The target was a DUF2829 domain-containing protein from Bacillota.

Target sequence: MNIIEAIKKALQENKAITNPDDLEGGLAFLPTNSDCFGIVLMPTEPILDRKDGISTEVWQAPGRFWNPRAADLLREDWELV

Starting minibinder sequence: PSAMDVYKEVLEATKGIDSAEELTAIFKNIASKFVNEEEFEDLLAIFRSEGVFSDETIKMFNAAYNIVKRRNQ

Folding the sequences together gives this model.
Amino acid sequence: MNIIEAIKKALQENKAITNPDDLEGGLAFLPTNSDCFGIVLMPTEPILDRKDGISTEVWQAPGRFWNPRAADLLREDWELV
Amino acid sequence: PSAMDVYKEVLEATKGIDSAEELTAIFKNIASKFVNEEEFEDLLAIFRSEGVFSDETIKMFNAAYNIVKRRNQ
């Protein structure tokens, strides 16, 4: 899908969009129509958090916003996640 | 835990949080506790009936659940 088709479908299905390269890097992008939220960068993998010898999976906030390149907007292999 | 118990956990965990990235991280961590979709749909119904969170915020929680669910497949 191109990005326009992917965003429309993601909004209908309450899903994020990604592509093979970003998915391999553990990233997806949640479209919203919120002025406050915009498009939210969403990790697709947790990290391991070790405390007191115990490892647990934890989902972290990414600490940055999505800053797309022109190629990101132009690619046609967007998929839902 | 019941859907109402989890809703109360969400309320407490999101207190004072207004960053979308922090909210979705919290949502994913809580959503990972659900075993089946029926329990999650009960929680969404509570979100809608309580009226504390906006529709956009509830949609973000739904999207966070979808990512967690897909990873576990």
């Amino acid at each position: 899908m191109n990005i326009i088709e992917a965003i429309k479908k993601a909004l209908q299905e309450n899903k994020a969009i990604t592509n093979p390269d970003d998915l391999e890097g553990g990233l997806a992008f949640l479209p919203t129509n919120s002025d406050c939220f915009g498009i939210v960068l969403m990790p697709t993998e947790p990290i391991l958090d070790r405390k007191d010898g115990i490892s647990t999976e934890v989902w972290q906030a990414p600490g940055r916003f999505w800053n797309p390149r022109a190629a990101d907007l132009l690619r046609e292999d967007w998929e839902l996640v | 835990p019941s859907a109402m118990d989890v809703y109360k956990e969400v309320l407490e965990a999101t207190k004072g949080i207004d960053s979308a990235e922090e909210l979705t991280a919290i949502f994913k961590n809580i959503a990972s506790k659900f075993v089946n979709e029926e329990e999650f749909e009960d929680l969404l119904a509570i979100f809608r009936s309580e009226g504390v969170f906006s529709d956009e915020t509830i949609k973000m929680f739904n999207a966070a659940y979808n990512i967690v669910k897909r990873r576990n497949q």

All structures and changes in binding described here were computed, and none was measured.

## Trial 1: A20Q+A25F+R70K

Against the starting binder, A20Q+A25F+R70K was predicted to impair binding severely. In the binder's helix 2, A20 had rested on target F37 and V40, and A25 on target Q60 and A61; in helix 4, R70 had touched target V81. The variant could not be placed reliably. Enlarging two buried or close-fitting alanines may have caused crowding, but no edit was isolated, and the starting sequence remained the working design.

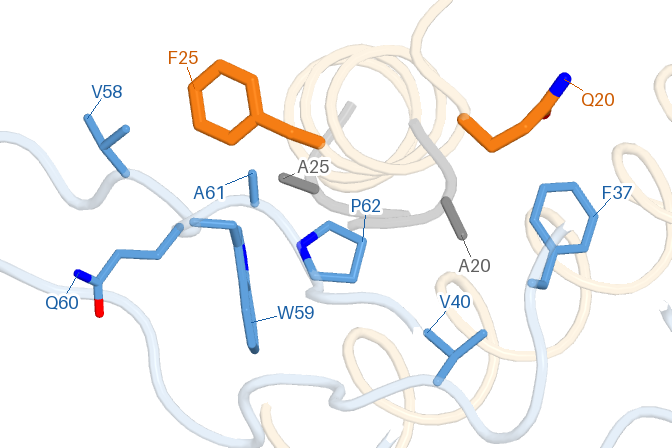
A20Q and A25F near target F37, V40, Q60 and A61, with old side chains gray, new ones orange and target residues blue. Only one of the repeated predictions is pictured each time, with dashes for its possible hydrogen bonds; some don't hold up in repeat predictions, and the text doesn't count them.

## Trial 2: K59L+N62Q

Following K59L+N62Q, the binder was expected to bind more tightly. In helix 4, K59 had only grazed target N14, whereas leucine packed against it. Glutamine at 62, one methylene longer than asparagine, kept its packing on N14 and added a hydrogen bond. Binder E21 and I67 also gained contacts with target R64 and V81, respectively. Either edit could have supplied the benefit, and both entered the working design.

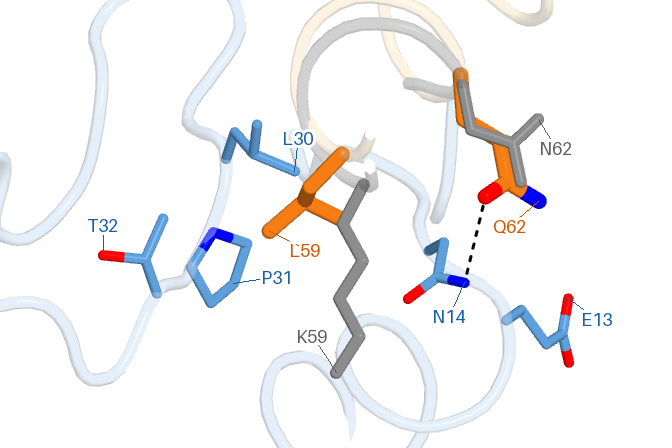
K59L and N62Q beside target N14, L30 and T32.

## Trial 3: M60I

Set against the working design, the M60I variant was inferior in predicted binding. The helix 4 methionine had lain on target F37 and P62; isoleucine kept F37 but exchanged P62 for L30. Contacts of binder E21 with target R64 and binder N66 with target K15 also disappeared. The shorter, branched side chain may have seated this binder less well, and the edit was set aside.

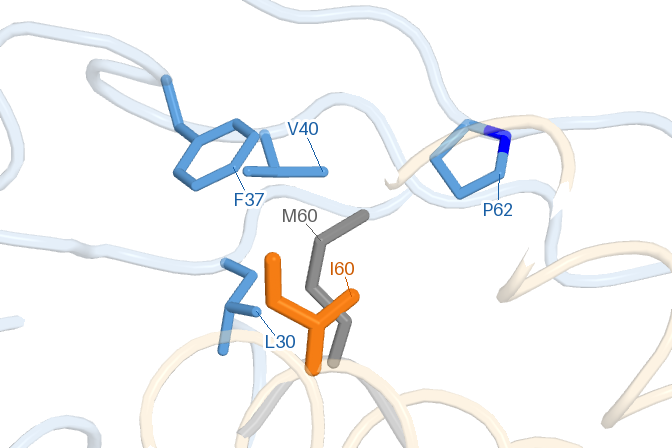
M60I among target L30, F37, V40 and P62.

## Trial 4: A64L

In the model, A64L appeared to leave the binder much worse at binding. The helix 4 alanine had scarcely reached target M42. Leucine packed on target W59, while binder E21 lost target P62. The contacts do not explain so large a penalty, although the position may have had too little room for leucine. Alanine was retained.

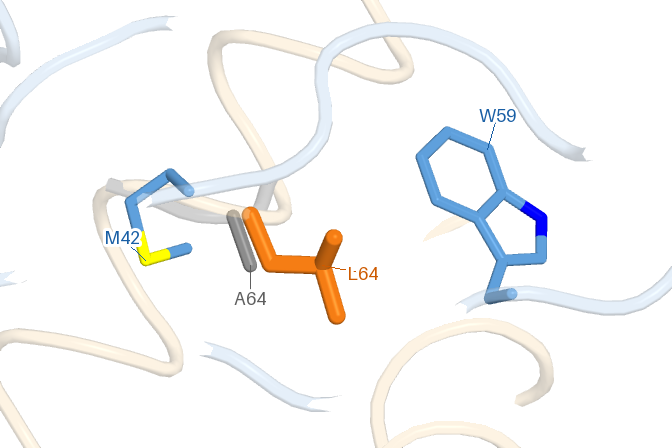
A64L near target M42 and W59.

## Trial 5: L59A+A64K

The computed effect of L59A+A64K on binding was strongly unfavorable, and the pair was discarded. No dependable binding arrangement emerged. The edits removed the leucine that had packed on target N14 and put a long, charged side chain near hydrophobic target M42. Poor tolerance of bulk at binder position 64 would fit both this trial and A64L, but L59A may also have contributed.

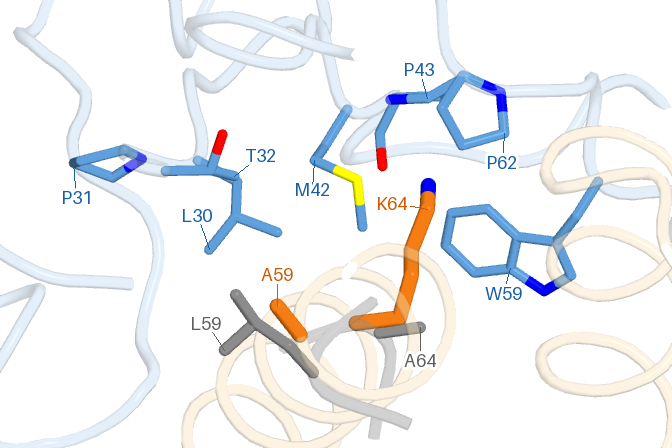
L59A and A64K, overlaid on the earlier design's pose, near target L30, T32, M42 and W59.

## Trial 6: E21L

Predicted affinity after E21L decreased relative to the working design. The helix 2 glutamate had packed on target P62 and R64 and formed a salt bridge with the latter. Leucine kept both packing contacts and added target F37, but could not pair with a charge. The extra nonpolar contact apparently did not repay the lost salt bridge, so glutamate stayed.

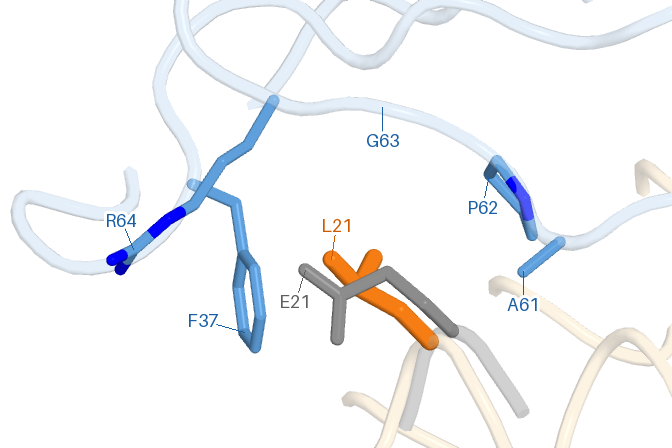
E21L beside target F37, P62 and R64.

## Trial 7: N66D

N66D amounted to a probable large impairment of binding and was not kept. The helix 4 asparagine had hydrogen-bonded to the backbone of target N14 and packed on target K15; with aspartate, the model found no convincing placement. Although the two are nearly identical in shape, aspartate cannot donate a side-chain hydrogen bond, which would matter if the partner was a backbone carbonyl.

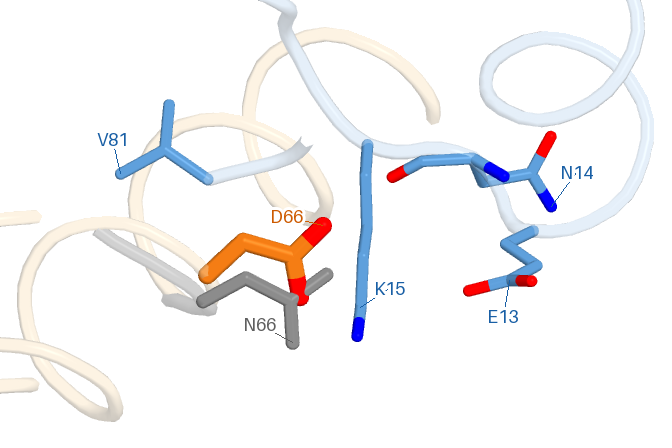
N66D, overlaid on the earlier design's pose, near target E13, N14 and K15.

## Trial 8: T24V+K28L+T57I

With T24V+K28L+T57I, the binder was expected to bind about as tightly as the working design. In helix 2, position 24 moved from target P62 to M42 and A61. L28 packed on target P43 and W59 but lacked lysine's hydrogen bond to the P43 backbone. In helix 4, I57 reached target F37, where threonine had made no lasting contact. Binder E21, however, lost its salt bridge to target R64. Gains and losses may have cancelled, and the working design was unchanged.

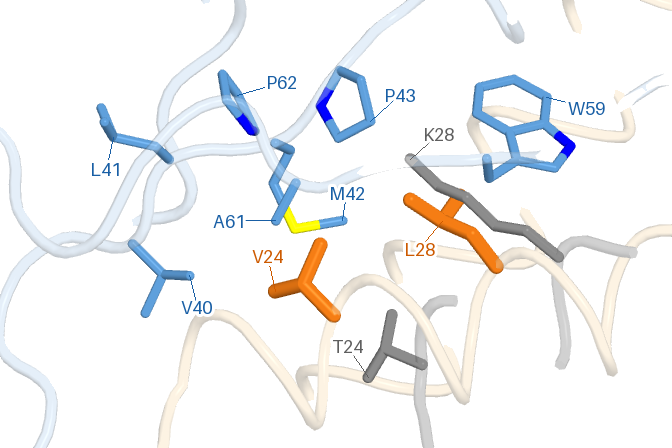
T24V and K28L near target M42, P43, W59, A61 and P62.

## Trial 9: A25G+E56D

The A25G+E56D variant compared unfavorably with the working design in modelled binding and was dropped. Binder A25 had packed on target A61, whereas glycine only brushed P62. D56, in helix 4, kept glutamate's contact with target F37 and added a hydrogen bond to S34. Glycine removes a packing methyl group and tends to destabilize helices, making it the likelier cause, although the edits were not separated.

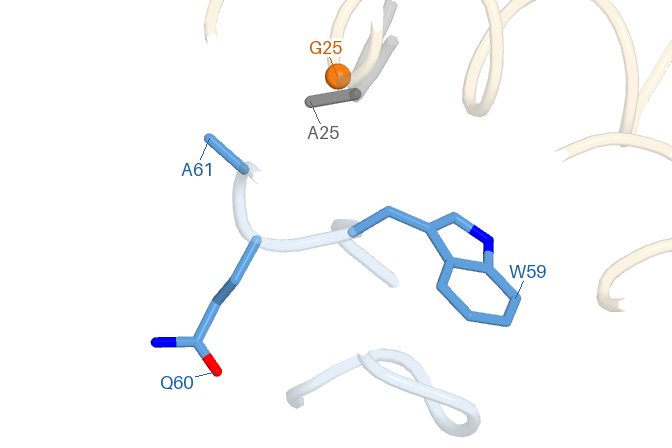
A25G beside target W59, Q60 and A61.

## Trial 10: E21M+A25W

E21M+A25W appeared, in the model, to make the binder far worse at binding. M21 spread over target F37, V40 and P62 to R64, but gave up the salt bridge. W25 extended alanine's contact with target A61 to Q60 and P62 and hydrogen-bonded to the W59 backbone. Meanwhile, binder T24 and M60 lost target P62, and binder N66 lost target K15. The larger residues may have made their contacts by displacing others; neither was adopted.

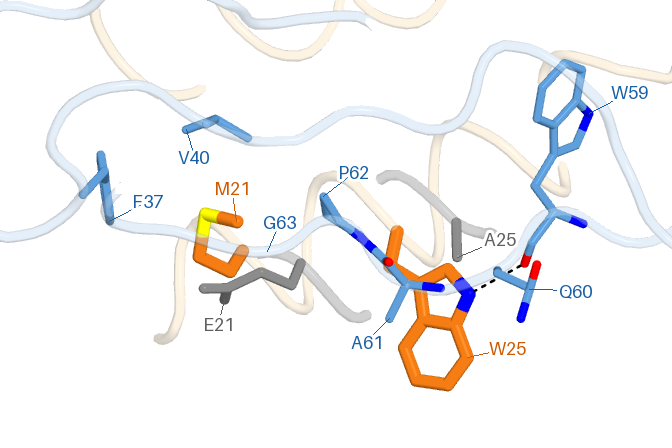
E21M and A25W near target F37, V40 and W59 to G63.

## Trial 11: L59F

The predicted effect of L59F on binding was unfavorable. Phenylalanine kept leucine's contact with target N14 and added L30, but binder M60 lost target F37 and binder N66 lost target K15. The rigid ring may have shifted helix 4 at its neighbors' expense, and leucine was retained.

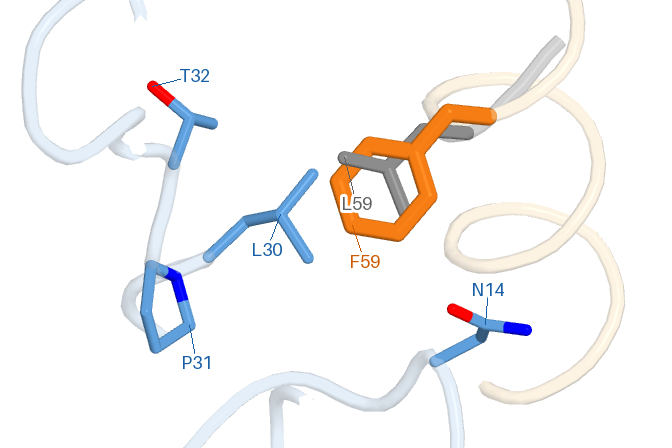
L59F beside target N14, L30 and T32.

## Trial 12: R70L

Computed affinity fell after R70L, so arginine was kept. Both side chains packed on target V81, and binder L59 even gained target L30, leaving the decline unexplained by contacts. Arginine's positive charge may have suited the surroundings, which included target E79.

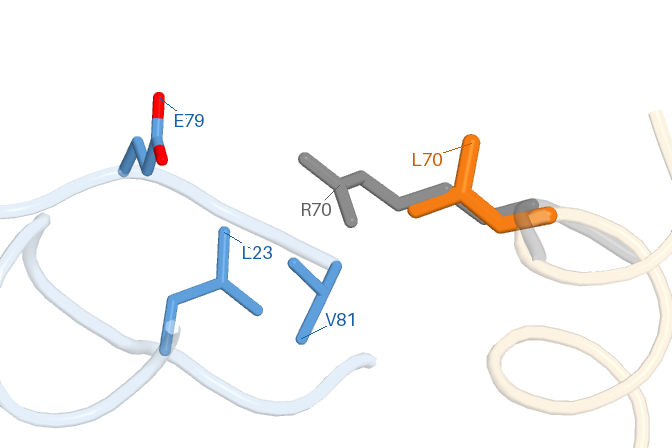
R70L near target L23, E79 and V81.

## Trial 13: K28M

K28M was a probable improvement in binding and was carried forward. Methionine gave up lysine's hydrogen bond to the backbone of target P43, but packed on both P43 and W59. A flexible, uncharged side chain plausibly suited these two rings. Helix 2 also rearranged its contacts: binder A20 gained target V40, E21 exchanged target P62 for A61 and G63, and T24 and A25 lost target P62 and A61, respectively.

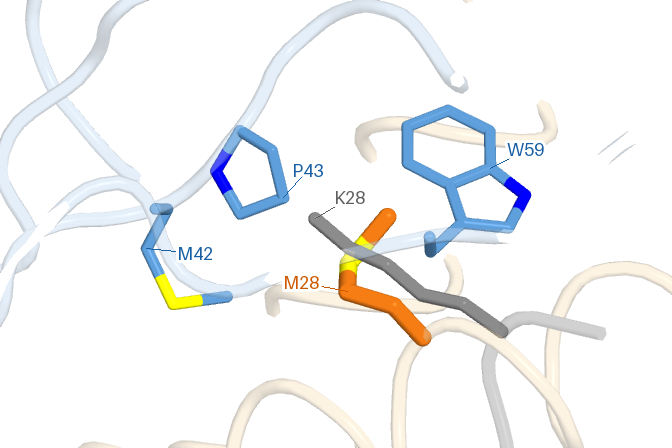
K28M beside target M42, P43 and W59.

## Trial 14: D18K+E21D

Following D18K+E21D, the binder was expected to bind less tightly, and neither edit was kept. The binder's loop residue D18 had made only marginal contact with target F37, and lysine made none that persisted. D21 formed a salt bridge with target R64 but lacked glutamate's contacts with A61 and G63. Binder A20 lost target V40, and T24 left target M42 and A61 for P62. The shorter acid may have pulled helix 2 out of position.

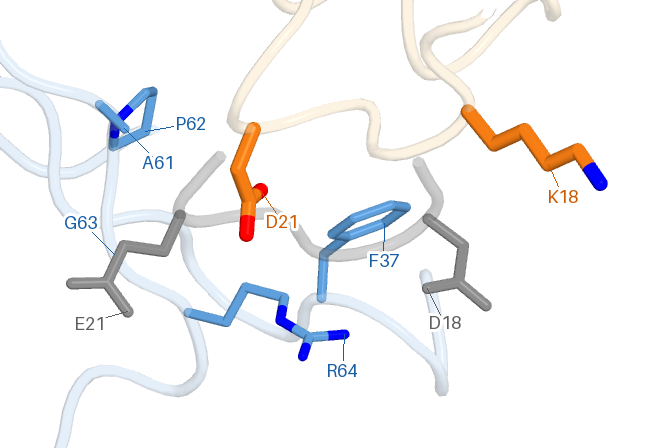
D18K and E21D near target F37, A61, G63 and R64.

## Trial 15: E21D+R70I

Set against the working design, E21D+R70I was far inferior in predicted binding and was discarded. D21 again paired with target R64, with the same losses at binder A20 and T24, suggesting that aspartate caused that rearrangement. I70 kept target V81 but lost the salt bridge that R70 made with target E79 in the working design. The penalty may have reflected both changes.

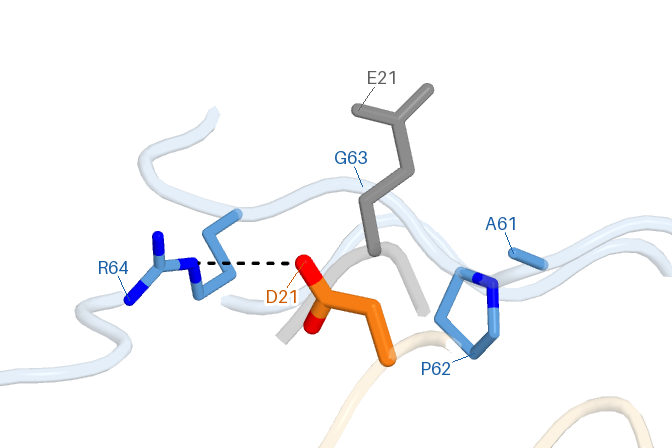
E21D beside target A61, P62, G63 and R64.

## Trial 16: M60I

In the model, M60I appeared to leave the binder better at binding, and it joined the working design. Methionine had by then been packing on target L30 and F37; isoleucine kept both and added M42. The same edit had fared worse in trial 3, and the two backgrounds differed only by K28M. That edit had apparently reseated the binder so that a branched side chain suited this hydrophobic patch.

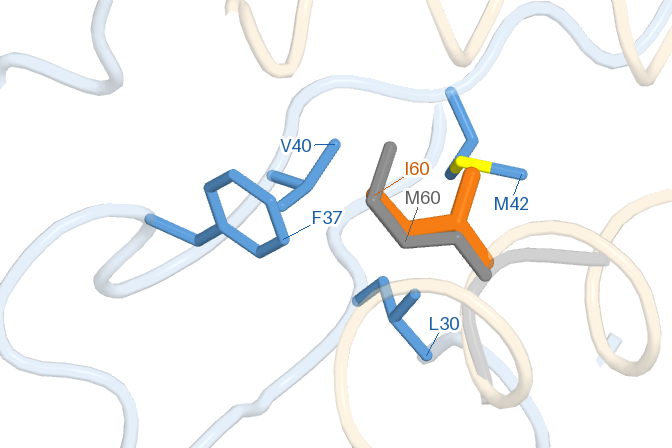
M60I among target L30, F37, V40 and M42.

## Trial 17: R71Y

The computed effect of R71Y on binding was essentially nil, and arginine stayed. In helix 4, R71 had formed salt bridges with target E45 and E57 and packed on P46 and W59. Tyrosine preserved that packing, lay against E45 and hydrogen-bonded to E57, while binder V68 gained target W59. Together these apparently compensated for the lost charge.

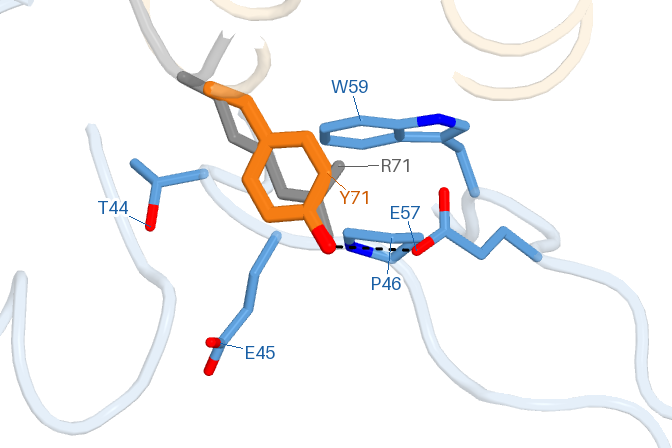
R71Y near target E45, P46, E57 and W59.

## Trial 18: R71F

Predicted affinity after R71F dropped sharply, and the edit was not kept. Phenylalanine left arginine's site for target L23, T44 and V81. Despite some gains elsewhere, binder S32, I60 and N66 lost target W59, M42 and K15, respectively. Since phenylalanine differs from tyrosine only by a hydroxyl, the site probably required a polar group able to engage target E57.

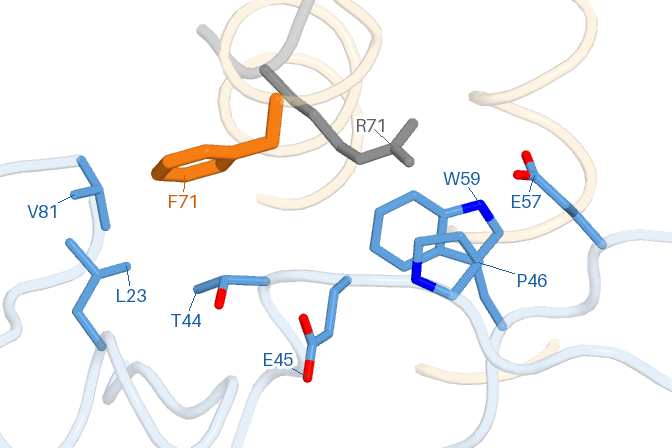
R71F near target L23, T44, E45, E57, W59 and V81.

## Trial 19: A13K+T24V+E56D

A13K+T24V+E56D was a probable improvement in binding, and all three edits were adopted. Binder position 13, in helix 1, had no stable contact with the target before or after. V24 kept threonine's contact with target M42 and added P43 and A61, a nonpolar setting suited to a methyl in place of a hydroxyl. D56 touched target S34 and F37 as glutamate had, while binder I60 lost target M42. The contacts pointed to T24V, but its contribution was not isolated.

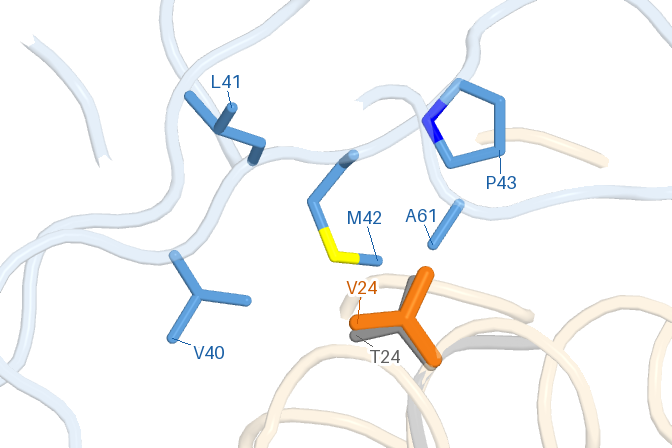
T24V beside target V40, M42, P43 and A61.

## The resulting design

The best design overall came from trial 19 and carried A13K+T24V+K28M+E56D+K59L+M60I+N62Q. It was predicted to bind far better than the starting binder, with a confidently modelled interface.

Final sequence: PSAMDVYKEVLEKTKGIDSAEELVAIFMNIASKFVNEEEFEDLLAIFRSEGVFSDDTILIFQAAYNIVKRRNQ

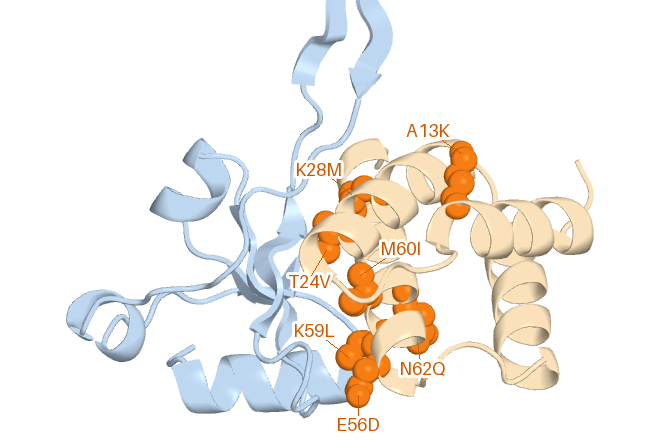
The whole final complex, with the target pale blue, the binder pale orange and side chains that differ from the start as orange spheres.

## What the target favored

The predictions favored a nonpolar center of moderately sized side chains on binder helices 2 and 4. V24 and M28 covered target M42, P43, W59 and A61, while L59 and I60 covered target L30 and F37, with the advantage of I60 depending on K28M. Binder A20, A63 and I67 completed this surface, and N29 bonded to the backbone of target W59, although these were not tested individually.

Around this center, the predictions favored specific polar partners: binder E21 for target R64, N66 for the backbone of target N14, and R70 near target E79 and V81. Binder Q62, introduced alongside L59, also lay against target N14. Binder position 71 accepted arginine or tyrosine, each able to engage target E57.

The predictions disfavored bulk at binder position 64, phenylalanine at 59 or 71, aspartate at 66, and leucine at 21 or 70. Variants that shortened E21 or replaced A20 or A25 also fared worse, though always with other edits present. Added contacts alone were a poor guide, since several variants gained them while losing a polar partner or disturbing their neighbors.